# Tuning a nanobody against a Bacteroidota methyltransferase

The target, a type 11 methyltransferase from Bacteroidota or possibly one domain of it: MIKVFKTNVNHPTDSDYLLEKVLMEKYPGFKINFDLEDCDNILRMEGSDFSTNDVVVLLDSCGFLCEELE

The starting nanobody: QVQLVESGGGLVQAGGSLRLSCTASGYDFVVPSMAWYRQAPGKERELVAAITIVGRIRYADSVKGRFTISRDNTKNTVSLQMDSLKPEDTAVYYCNAKVAFRGEPGVYQFWGQGTQVTVSS

The predicted pose of the binder on its target:
């Protein structure tokens, strides 16, 4: 399952930290990356079935906006 | 499961200082956010300060410039340095943590048991 999110994560320091210390810890074995060159600051997640709302809530809890794309 | 252990409350005279500490312990979790709330007798629980895992901070207007929140992400410890204390700061202070468990859906909130802070005039 592959899902893509628009975020306001716009600094490499924040995206690196979220990836390493939050997302990879909660979703072990997932393929996860940010594309900060995209104007929407894209987060891409690929793995076994997961709730996209849980990702939105997780990023909100870290202080970031997150919206699933289409 | 996660347990929050608070310390550092007590009695202090107005103008004094206290430092609160709280550690979240358990297995296979991350802590996106930690916060301090307080509740005075006859009042509703209110946010005092919050800090996210990336270091973004919020303060209640009533404590800005007097209180400083910080966290140690390796120990999952949050601290609240309270300076220039006033009698109106008298309350039970509660540690709060938003917790996400590895491989589990959702984000959960956990609360400490509370620590009394009393500021005498």
């Amino acid at each position: 399952m592959i899902k893509v999110f628009k975020t306001n994560v716009n600094h490499p320091t924040d995206s690196d930290y979220l990836l390493e210390k939050v997302l990879m810890e909660k979703y072990p074995g997932f393929k996860i990356n940010f594309d900060l060159e995209d104007c929407d600051n894209i987060l891409r997640m690929e793995g076994s079935d997961f709730s996209t709302n849980d990702v939105v809530v997780l990023l909100d809890s870290c202080g970031f906006l997150c919206e699933e794309l289409e | 499961q996660v347990q929050l252990v608070e310390s550092g409350g007590g009695l202090v005279q107005a103008g004094g200082s206290l430092r609160l500490s709280c550690t979240a312990s358990g297995y296979d979790f991350v802590v996106p956010s930690m916060a301090w709330y307080r509740q005075a007798p006859g009042k509703e629980r209110e946010l005092v300060a919050a800090i996210t895992i990336v270091g973004r901070i919020r303060y209640a207007d009533s404590v800005k410039g007097r209180f400083t929140i910080s966290r140690d992400n390796t120990k999952n410890t949050v601290s609240l340095q309270m300076d220039s204390l006033k009698p109106e700061d008298t309350a039970v202070y509660y540690c709060n943590a938003k917790v996400a468990f590895r491989g589990e859906p959702g984000v959960y909130q956990f609360w400490g048991q509370g620590t009394q802070v009393t500021v005498s005039s």

All structures and binding changes here are computed predictions, not laboratory observations. Numbering runs sequentially along each chain rather than following an antibody scheme.

The site is mostly helical. The target's Tyr17, Leu18, Val22, Cys62 and Phe64 form a largely hydrophobic patch for CDR2, while its Lys26, Asp54, Val57 and Leu58 face CDR3. CDR1 lies between them, against target Glu25, Ser61 and Cys62.

Each mutant is compared with the parent sequence, meaning the best design up to that point. Substitutions are always in the nanobody.

## V30T, S33L and K98D

This mutant's predicted engagement with the target fades sharply. No reliable complex emerges, and the parent stays. Binder Val30 had rested against target Glu25, while Ser33 and Lys98 only grazed target Ser61. Threonine makes that first contact more polar, but the three effects cannot be separated.

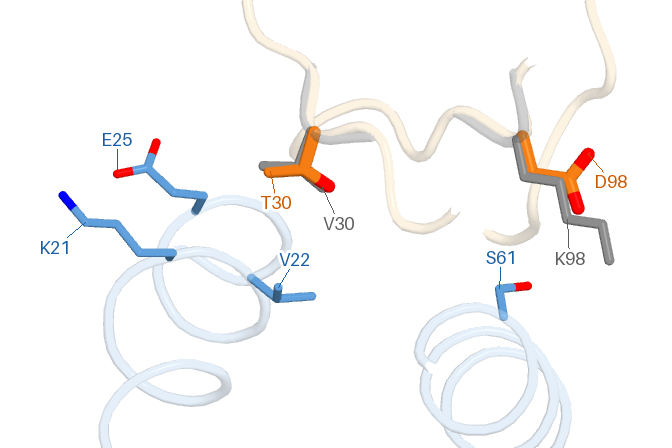
V30T and K98D, overlaid on the parent's pose near target Val22, Glu25 and Ser61, with old side chains gray, new ones orange and target residues blue. The close-ups each come from a single predicted structure, whose polar contacts are dashed; the text counts only contacts that most of the models share.

## V54R and F101E

The mutant is predicted to lose much of its affinity. It has no convincing pose and is dropped. Arginine puts a charge where binder Val54 met target Leu18 and Phe64, plausibly a poor match. Glutamate replaces the ring of binder Phe101, whose backbone had hydrogen-bonded to target Lys26.

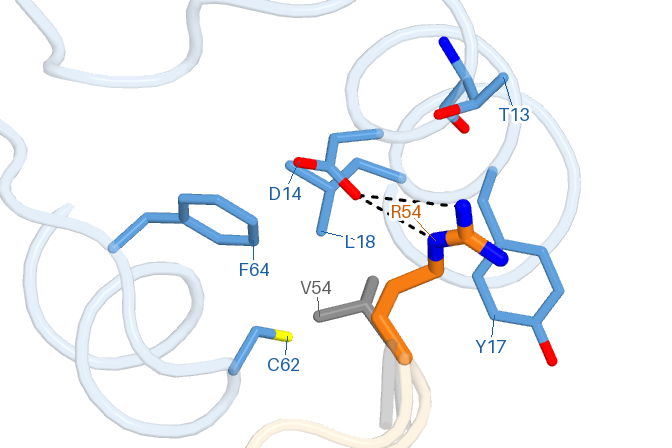
V54R near target Asp14, Leu18 and Phe64.

## V30I and V107L

Benchmarked against the parent sequence, this mutant ranks about equally for predicted binding, so neither substitution is kept. Binder Ile30 reaches target Val22 as well as Glu25, and Leu107 covers target Val57 and Leu58 as valine did. The slightly larger side chains seem to fit without adding much.

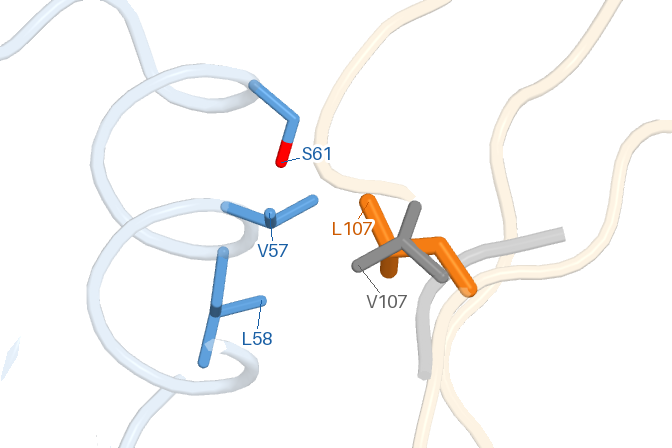
V107L beside target Val57, Leu58 and Ser61.

## V30I, R102P and G103Q

With these substitutions, predicted affinity is higher, and the mutant becomes the parent. Binder Ile30 now spans target Val22, Glu25 and Lys26. Pro102 leans on target Glu25, whereas arginine lay against target Pro28. Gln103 takes over that Pro28 contact and retains the backbone-to-backbone hydrogen bond with Lys26. Adding a proline and removing a glycine may stiffen CDR3, though no single substitution can be credited.

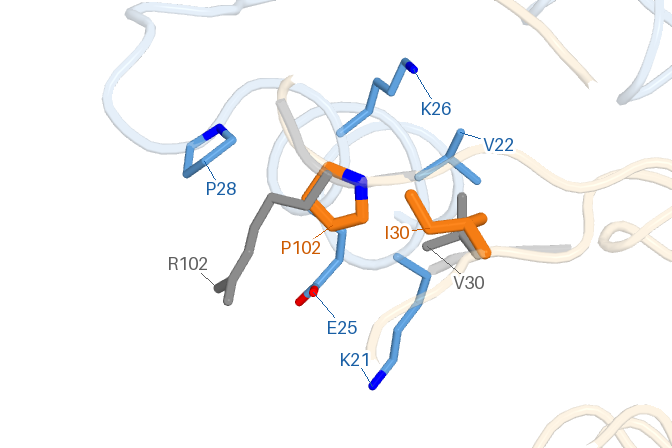
V30I and R102P with target Val22, Glu25, Lys26 and Pro28.

## P32W and V107W

Engagement likely falls steeply for this mutant, which cannot be placed with confidence and is discarded. Binder Pro32 sat against target Ser61 and Cys62, and Val107 against target Val57 and Leu58. Tryptophan may be too bulky at either spot.

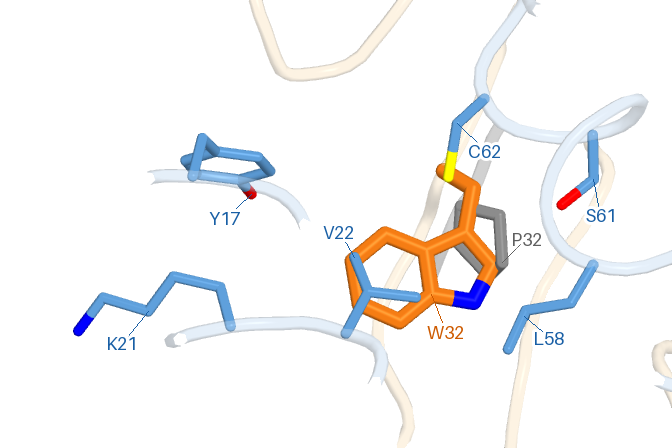
P32W among target Leu58, Ser61 and Cys62.

## S33Q and E104I

This mutant is expected to gain affinity, and both substitutions carry forward. The contacts do not explain why. Binder Gln33 skims target Ser61 as serine did, and Ile104 makes the same backbone hydrogen bond to target Lys26 as glutamate.

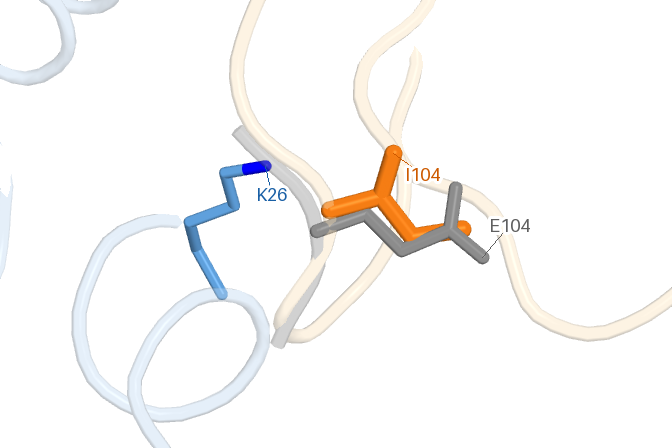
E104I next to target Lys26.

## I30F and P105I

Against the parent sequence, the mutant ranks far lower for predicted binding and is set aside. Yet binder Phe30 adds target Leu58 to its neighbors, and Ile105 lies against target Asp54, which proline only brushed. The backbone of binder Gly106, which has loosened in the parent, bonds again to target Lys26 and Asp54, while Ala100 loses Lys26. Crowding by the ring or a loop loosened by losing proline could outweigh the new contacts.

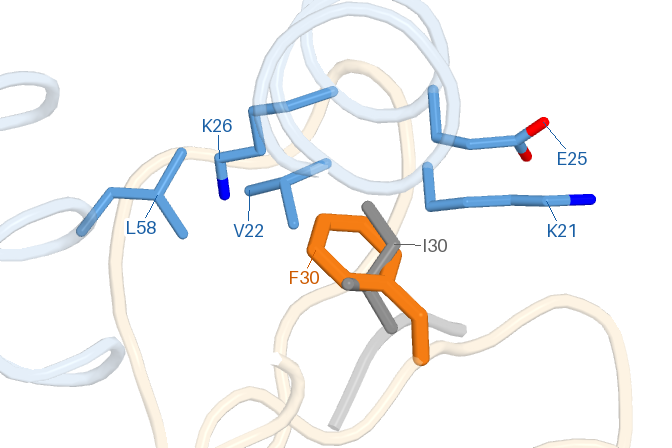
I30F among target Val22, Glu25, Lys26 and Leu58.

## I53L and G106L

Once these leucines are in, modelled affinity is much lower, so the parent stands. Binder Ile53 touched target Tyr17, Val22 and Cys62, but leucine keeps only Tyr17, suggesting that the position of the branch matters. Leu106, like glycine, hardly reaches the target. A new salt bridge from binder Arg56 to target Asp14 evidently does not compensate.

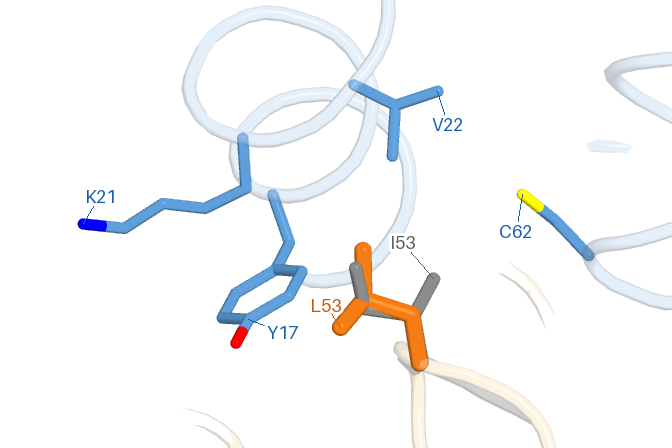
I53L near target Tyr17, Val22 and Cys62.

## Q33G and P105L

This mutant's engagement likely fades, and it is not kept. Binder position 33 stays in marginal contact with target Ser61. Leu105 settles against target Asp54, and the Gly106 backbone bonds to that same residue. These gains do not account for the decline, though both substitutions could make their loops more flexible.

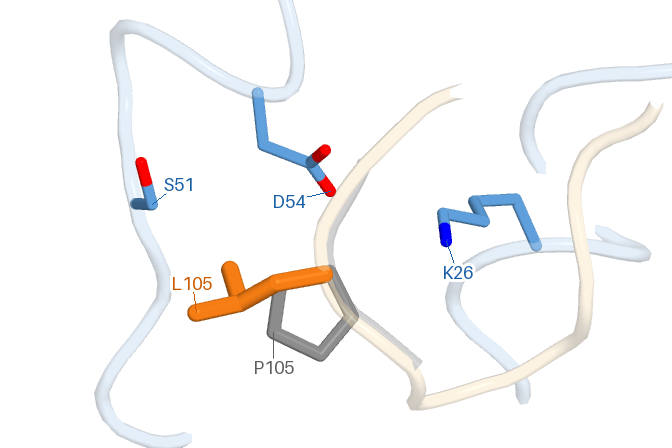
P105L with target Lys26, Ser51 and Asp54.

## G106E and V107Y

The mutant is predicted to lose a great deal of affinity. Its binding mode is unresolved, and the parent remains. Glutamate at binder position 106 would bring negative charge near target Asp54, and tyrosine may overfill the space that Val107 occupied against target Val57 and Leu58.

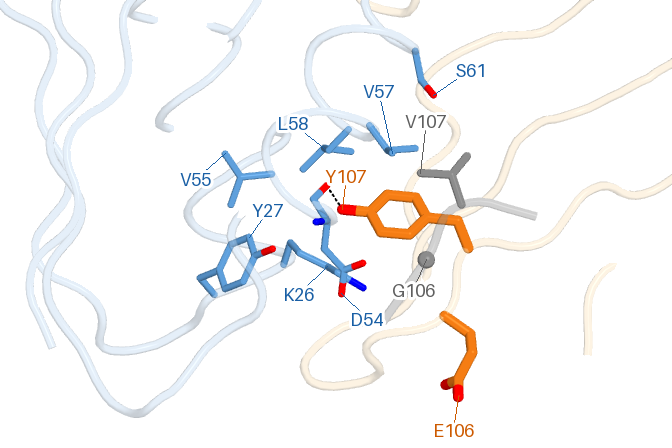
G106E and V107Y near target Lys26, Asp54, Val57 and Leu58.

## V31P and F101L

Compared with the parent sequence, this mutant ranks far lower in predicted binding and is dropped. Binder position 31 has no lasting target contact before or after. Leu101 keeps the backbone bond to target Lys26, and Gly106 gains one. CDR1 shifts, however: Ile30 leaves target Val22, Glu25 and Lys26 for Lys21, and binder Phe29 moves onto Glu25. The proline may be reshaping that loop.

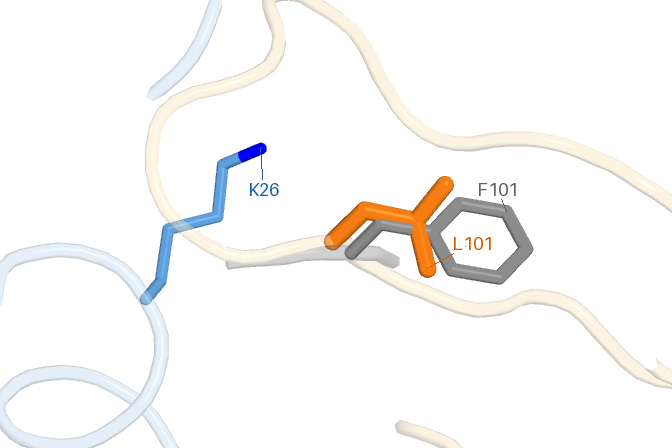
F101L beside target Lys26.

## V54F and F101A

With this pair in place, expected affinity is lower, and the parent is retained. Binder Phe54 extends beyond target Leu18 and Phe64 to Asp14, Tyr17 and Cys62. Ala101 still bonds to target Lys26, but binder Ala100 loses Lys26 and Gln103 loses both Lys26 and Pro28. Pro102 picks up Pro28, and Gly106 bonds to target Asp54. This rearrangement hints that the Phe101 ring supports the shape of CDR3.

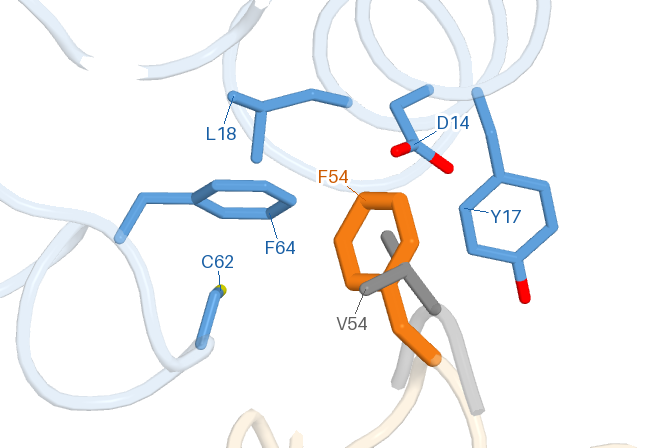
V54F among target Asp14, Tyr17, Leu18, Cys62 and Phe64.

## P32L and F101D

Predicted engagement drops sharply, leaving no trustworthy complex, and the mutant is discarded. Leucine removes the compact ring of binder Pro32 from target Ser61 and Cys62. Aspartate puts a charge in place of Phe101, in the stretch that holds target Lys26. Either could be responsible.

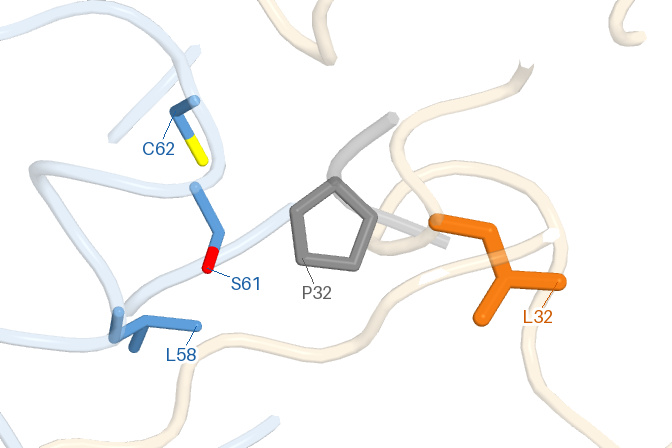
P32L, overlaid on the parent's pose, near target Leu58, Ser61 and Cys62.

## Q33R, I104L and G106D

This mutant is expected to lose affinity and is not adopted. Binder Arg33 still only grazes target Ser61, and Leu104 preserves the backbone bond to target Lys26. Asp106 gains a backbone bond to target Asp54 but brings the two carboxylates close, probably at a cost. Binder Ala100 and Gln103 also let go of Lys26, and Gln103 of Pro28.

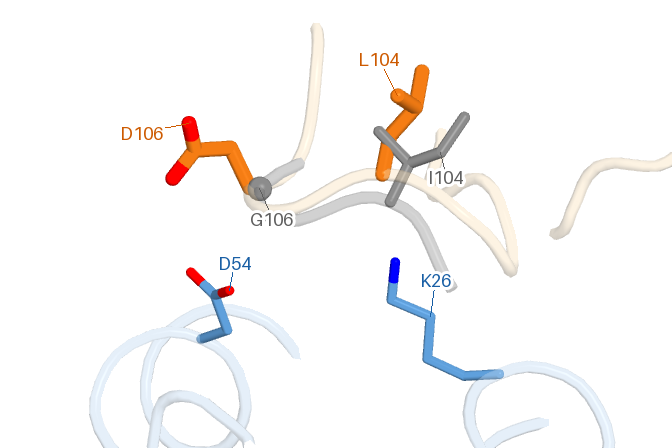
G106D and I104L with target Lys26 and Asp54.

## Q103E and G106I

Set against the parent sequence, the mutant ranks much lower for computed binding, so nothing carries forward. Binder Glu103 loses glutamine's backbone bond to target Lys26 and its contact with Pro28. Ile106 loses even glycine's light touch on Lys26 and Asp54. The loop may need a backbone shape at 106 that only glycine adopts easily.

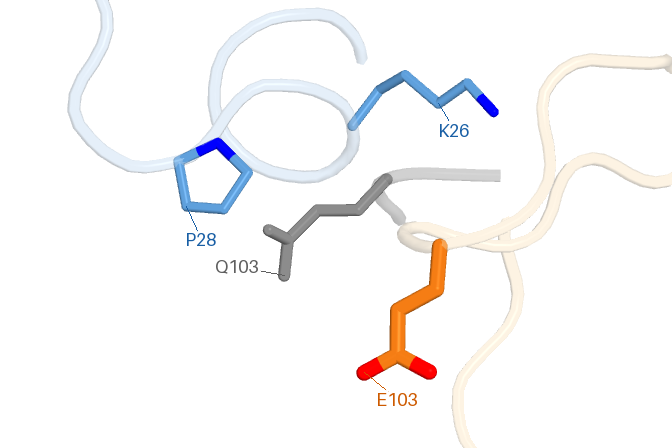
Q103E near target Lys26 and Pro28.

## V54N and A100W

Once these substitutions are made, predicted affinity is far lower. The complex is too uncertain to read, and the parent stays. Asparagine offers a polar amide to target Leu18 and Phe64, and tryptophan may not fit where the small binder Ala100 met target Lys26.

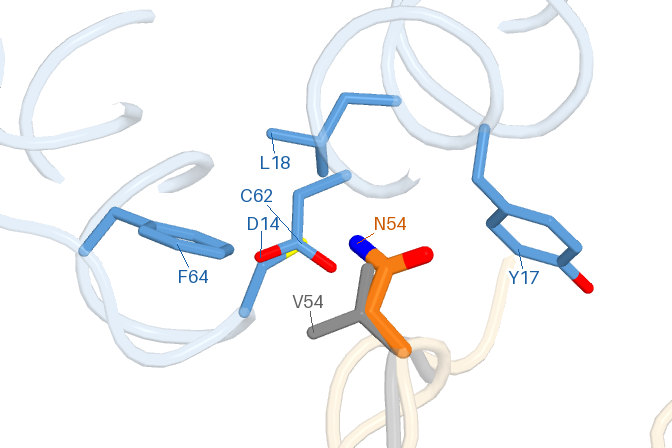
V54N, overlaid on the parent's pose, near target Leu18, Cys62 and Phe64.

## V54T, R56K and P102T

This mutant's engagement likely weakens greatly, and it is set aside. Binder Thr54 keeps valine's contacts but brings a hydroxyl to the hydrophobic patch. Lys56 lies against target Gly63 and Phe64 without arginine's hydrogen bond to the Gly63 backbone. Thr102 bonds to the backbone of target Glu25 and touches Pro28, while binder Ile30 loses target Lys26. The new bond apparently cannot offset the other changes.

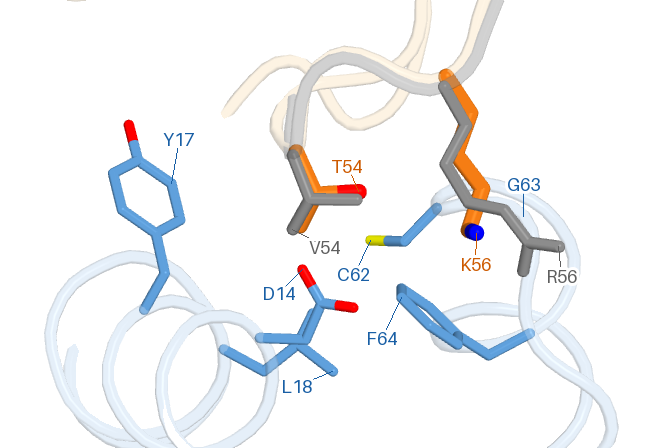
V54T and R56K with target Leu18, Gly63 and Phe64.

## K98D and V107L

The mutant is predicted to gain affinity and becomes the parent sequence. Binder Asp98 sits against target Ser61 and hydrogen-bonds to it, where lysine made only glancing contact. Leu107 keeps target Val57 but not Leu58, and the Gly106 backbone bonds to target Asp54. Since V107L was part of a neutral pair earlier, the aspartate is the likelier contributor, though it is never tested alone. Its presence in the first mutant shows how a poor combination can hide a potentially useful substitution.

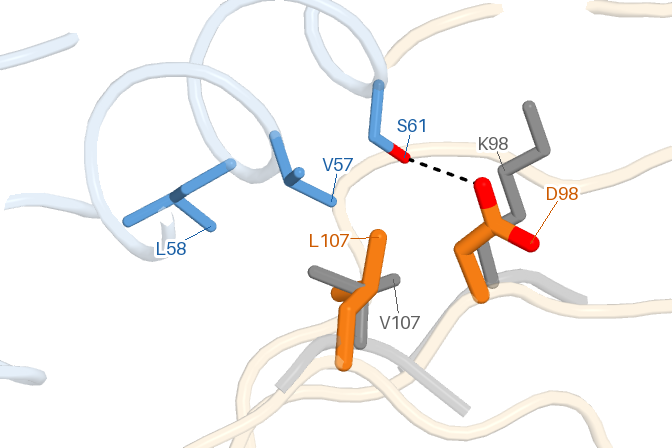
K98D and V107L with target Val57, Leu58 and Ser61.

## I30M and I104P

Benchmarked against the parent sequence, this mutant ranks far lower for predicted binding. It yields no dependable pose and is dropped. Flexible methionine replaces binder Ile30 against target Val22, Glu25 and Lys26. Proline may distort the backbone through which Ile104 bonded to Lys26.

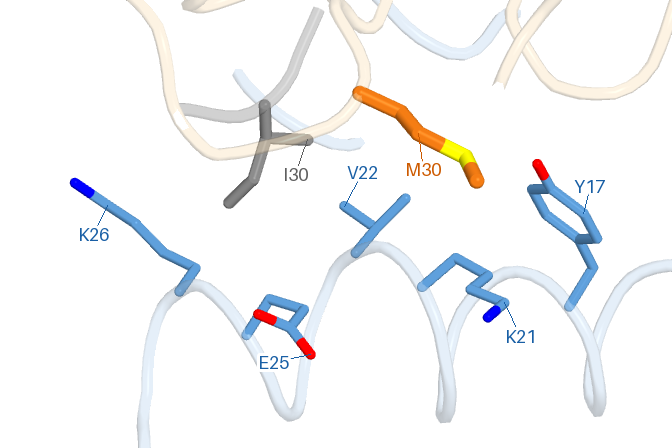
I30M, overlaid on the parent's pose, near target Val22, Glu25 and Lys26.

## The resulting design

The best design carries V30I, S33Q, K98D, R102P, G103Q, E104I and V107L. Its predicted binding is far better than that of the starting nanobody, and its interface is modelled with confidence.

Its sequence: QVQLVESGGGLVQAGGSLRLSCTASGYDFIVPQMAWYRQAPGKERELVAAITIVGRIRYADSVKGRFTISRDNTKNTVSLQMDSLKPEDTAVYYCNADVAFPQIPGLYQFWGQGTQVTVSS

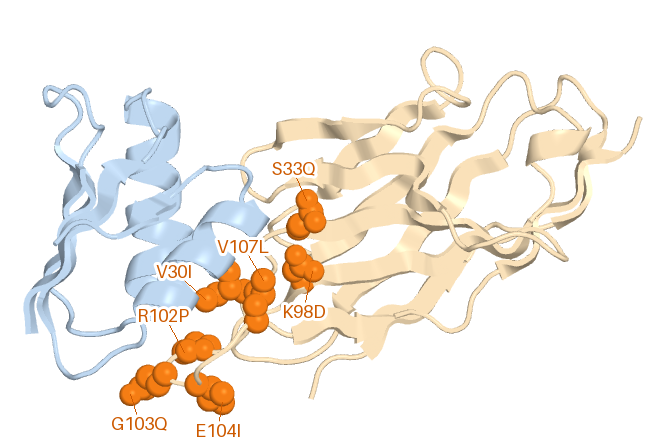
The final complex, with the target pale blue, the binder pale orange and the side chains that differ from the start as orange spheres.

## What this target wants from a binder

Every mutant combines substitutions, so preferences at single positions are inferences. On the hydrophobic patch, the predictions favor compact, branched side chains: binder Ile53 against target Tyr17, Val22 and Cys62, and Val54 against Leu18 and Phe64. Hydrogen bonds surround them, from binder Thr52 and Arg56 to the backbones of target Cys62 and Gly63, and from framework Asn73 to target Tyr17. In CDR1, the favored residues are Ile30 across target Val22, Glu25 and Lys26, and Pro32 against Leu58, Ser61 and Cys62.

In CDR3, shape appears to matter most, because binder Phe101, Gln103 and Ile104 hold target Lys26 through their backbones. The predictions favor keeping these alongside a small Ala100, prolines at 102 and 105, and Gly106 by target Asp54. They also favor Asp98 as a partner for target Ser61, and a medium aliphatic residue at 107 against target Val57.

They argue against polar or charged residues at binder position 54, large rings at 30, 32, 100 or 107, and any of the tested replacements for Phe101 or Gly106, including acids near target Asp54. Extra contacts alone are a poor guide, since several mutants add them and still lose predicted affinity.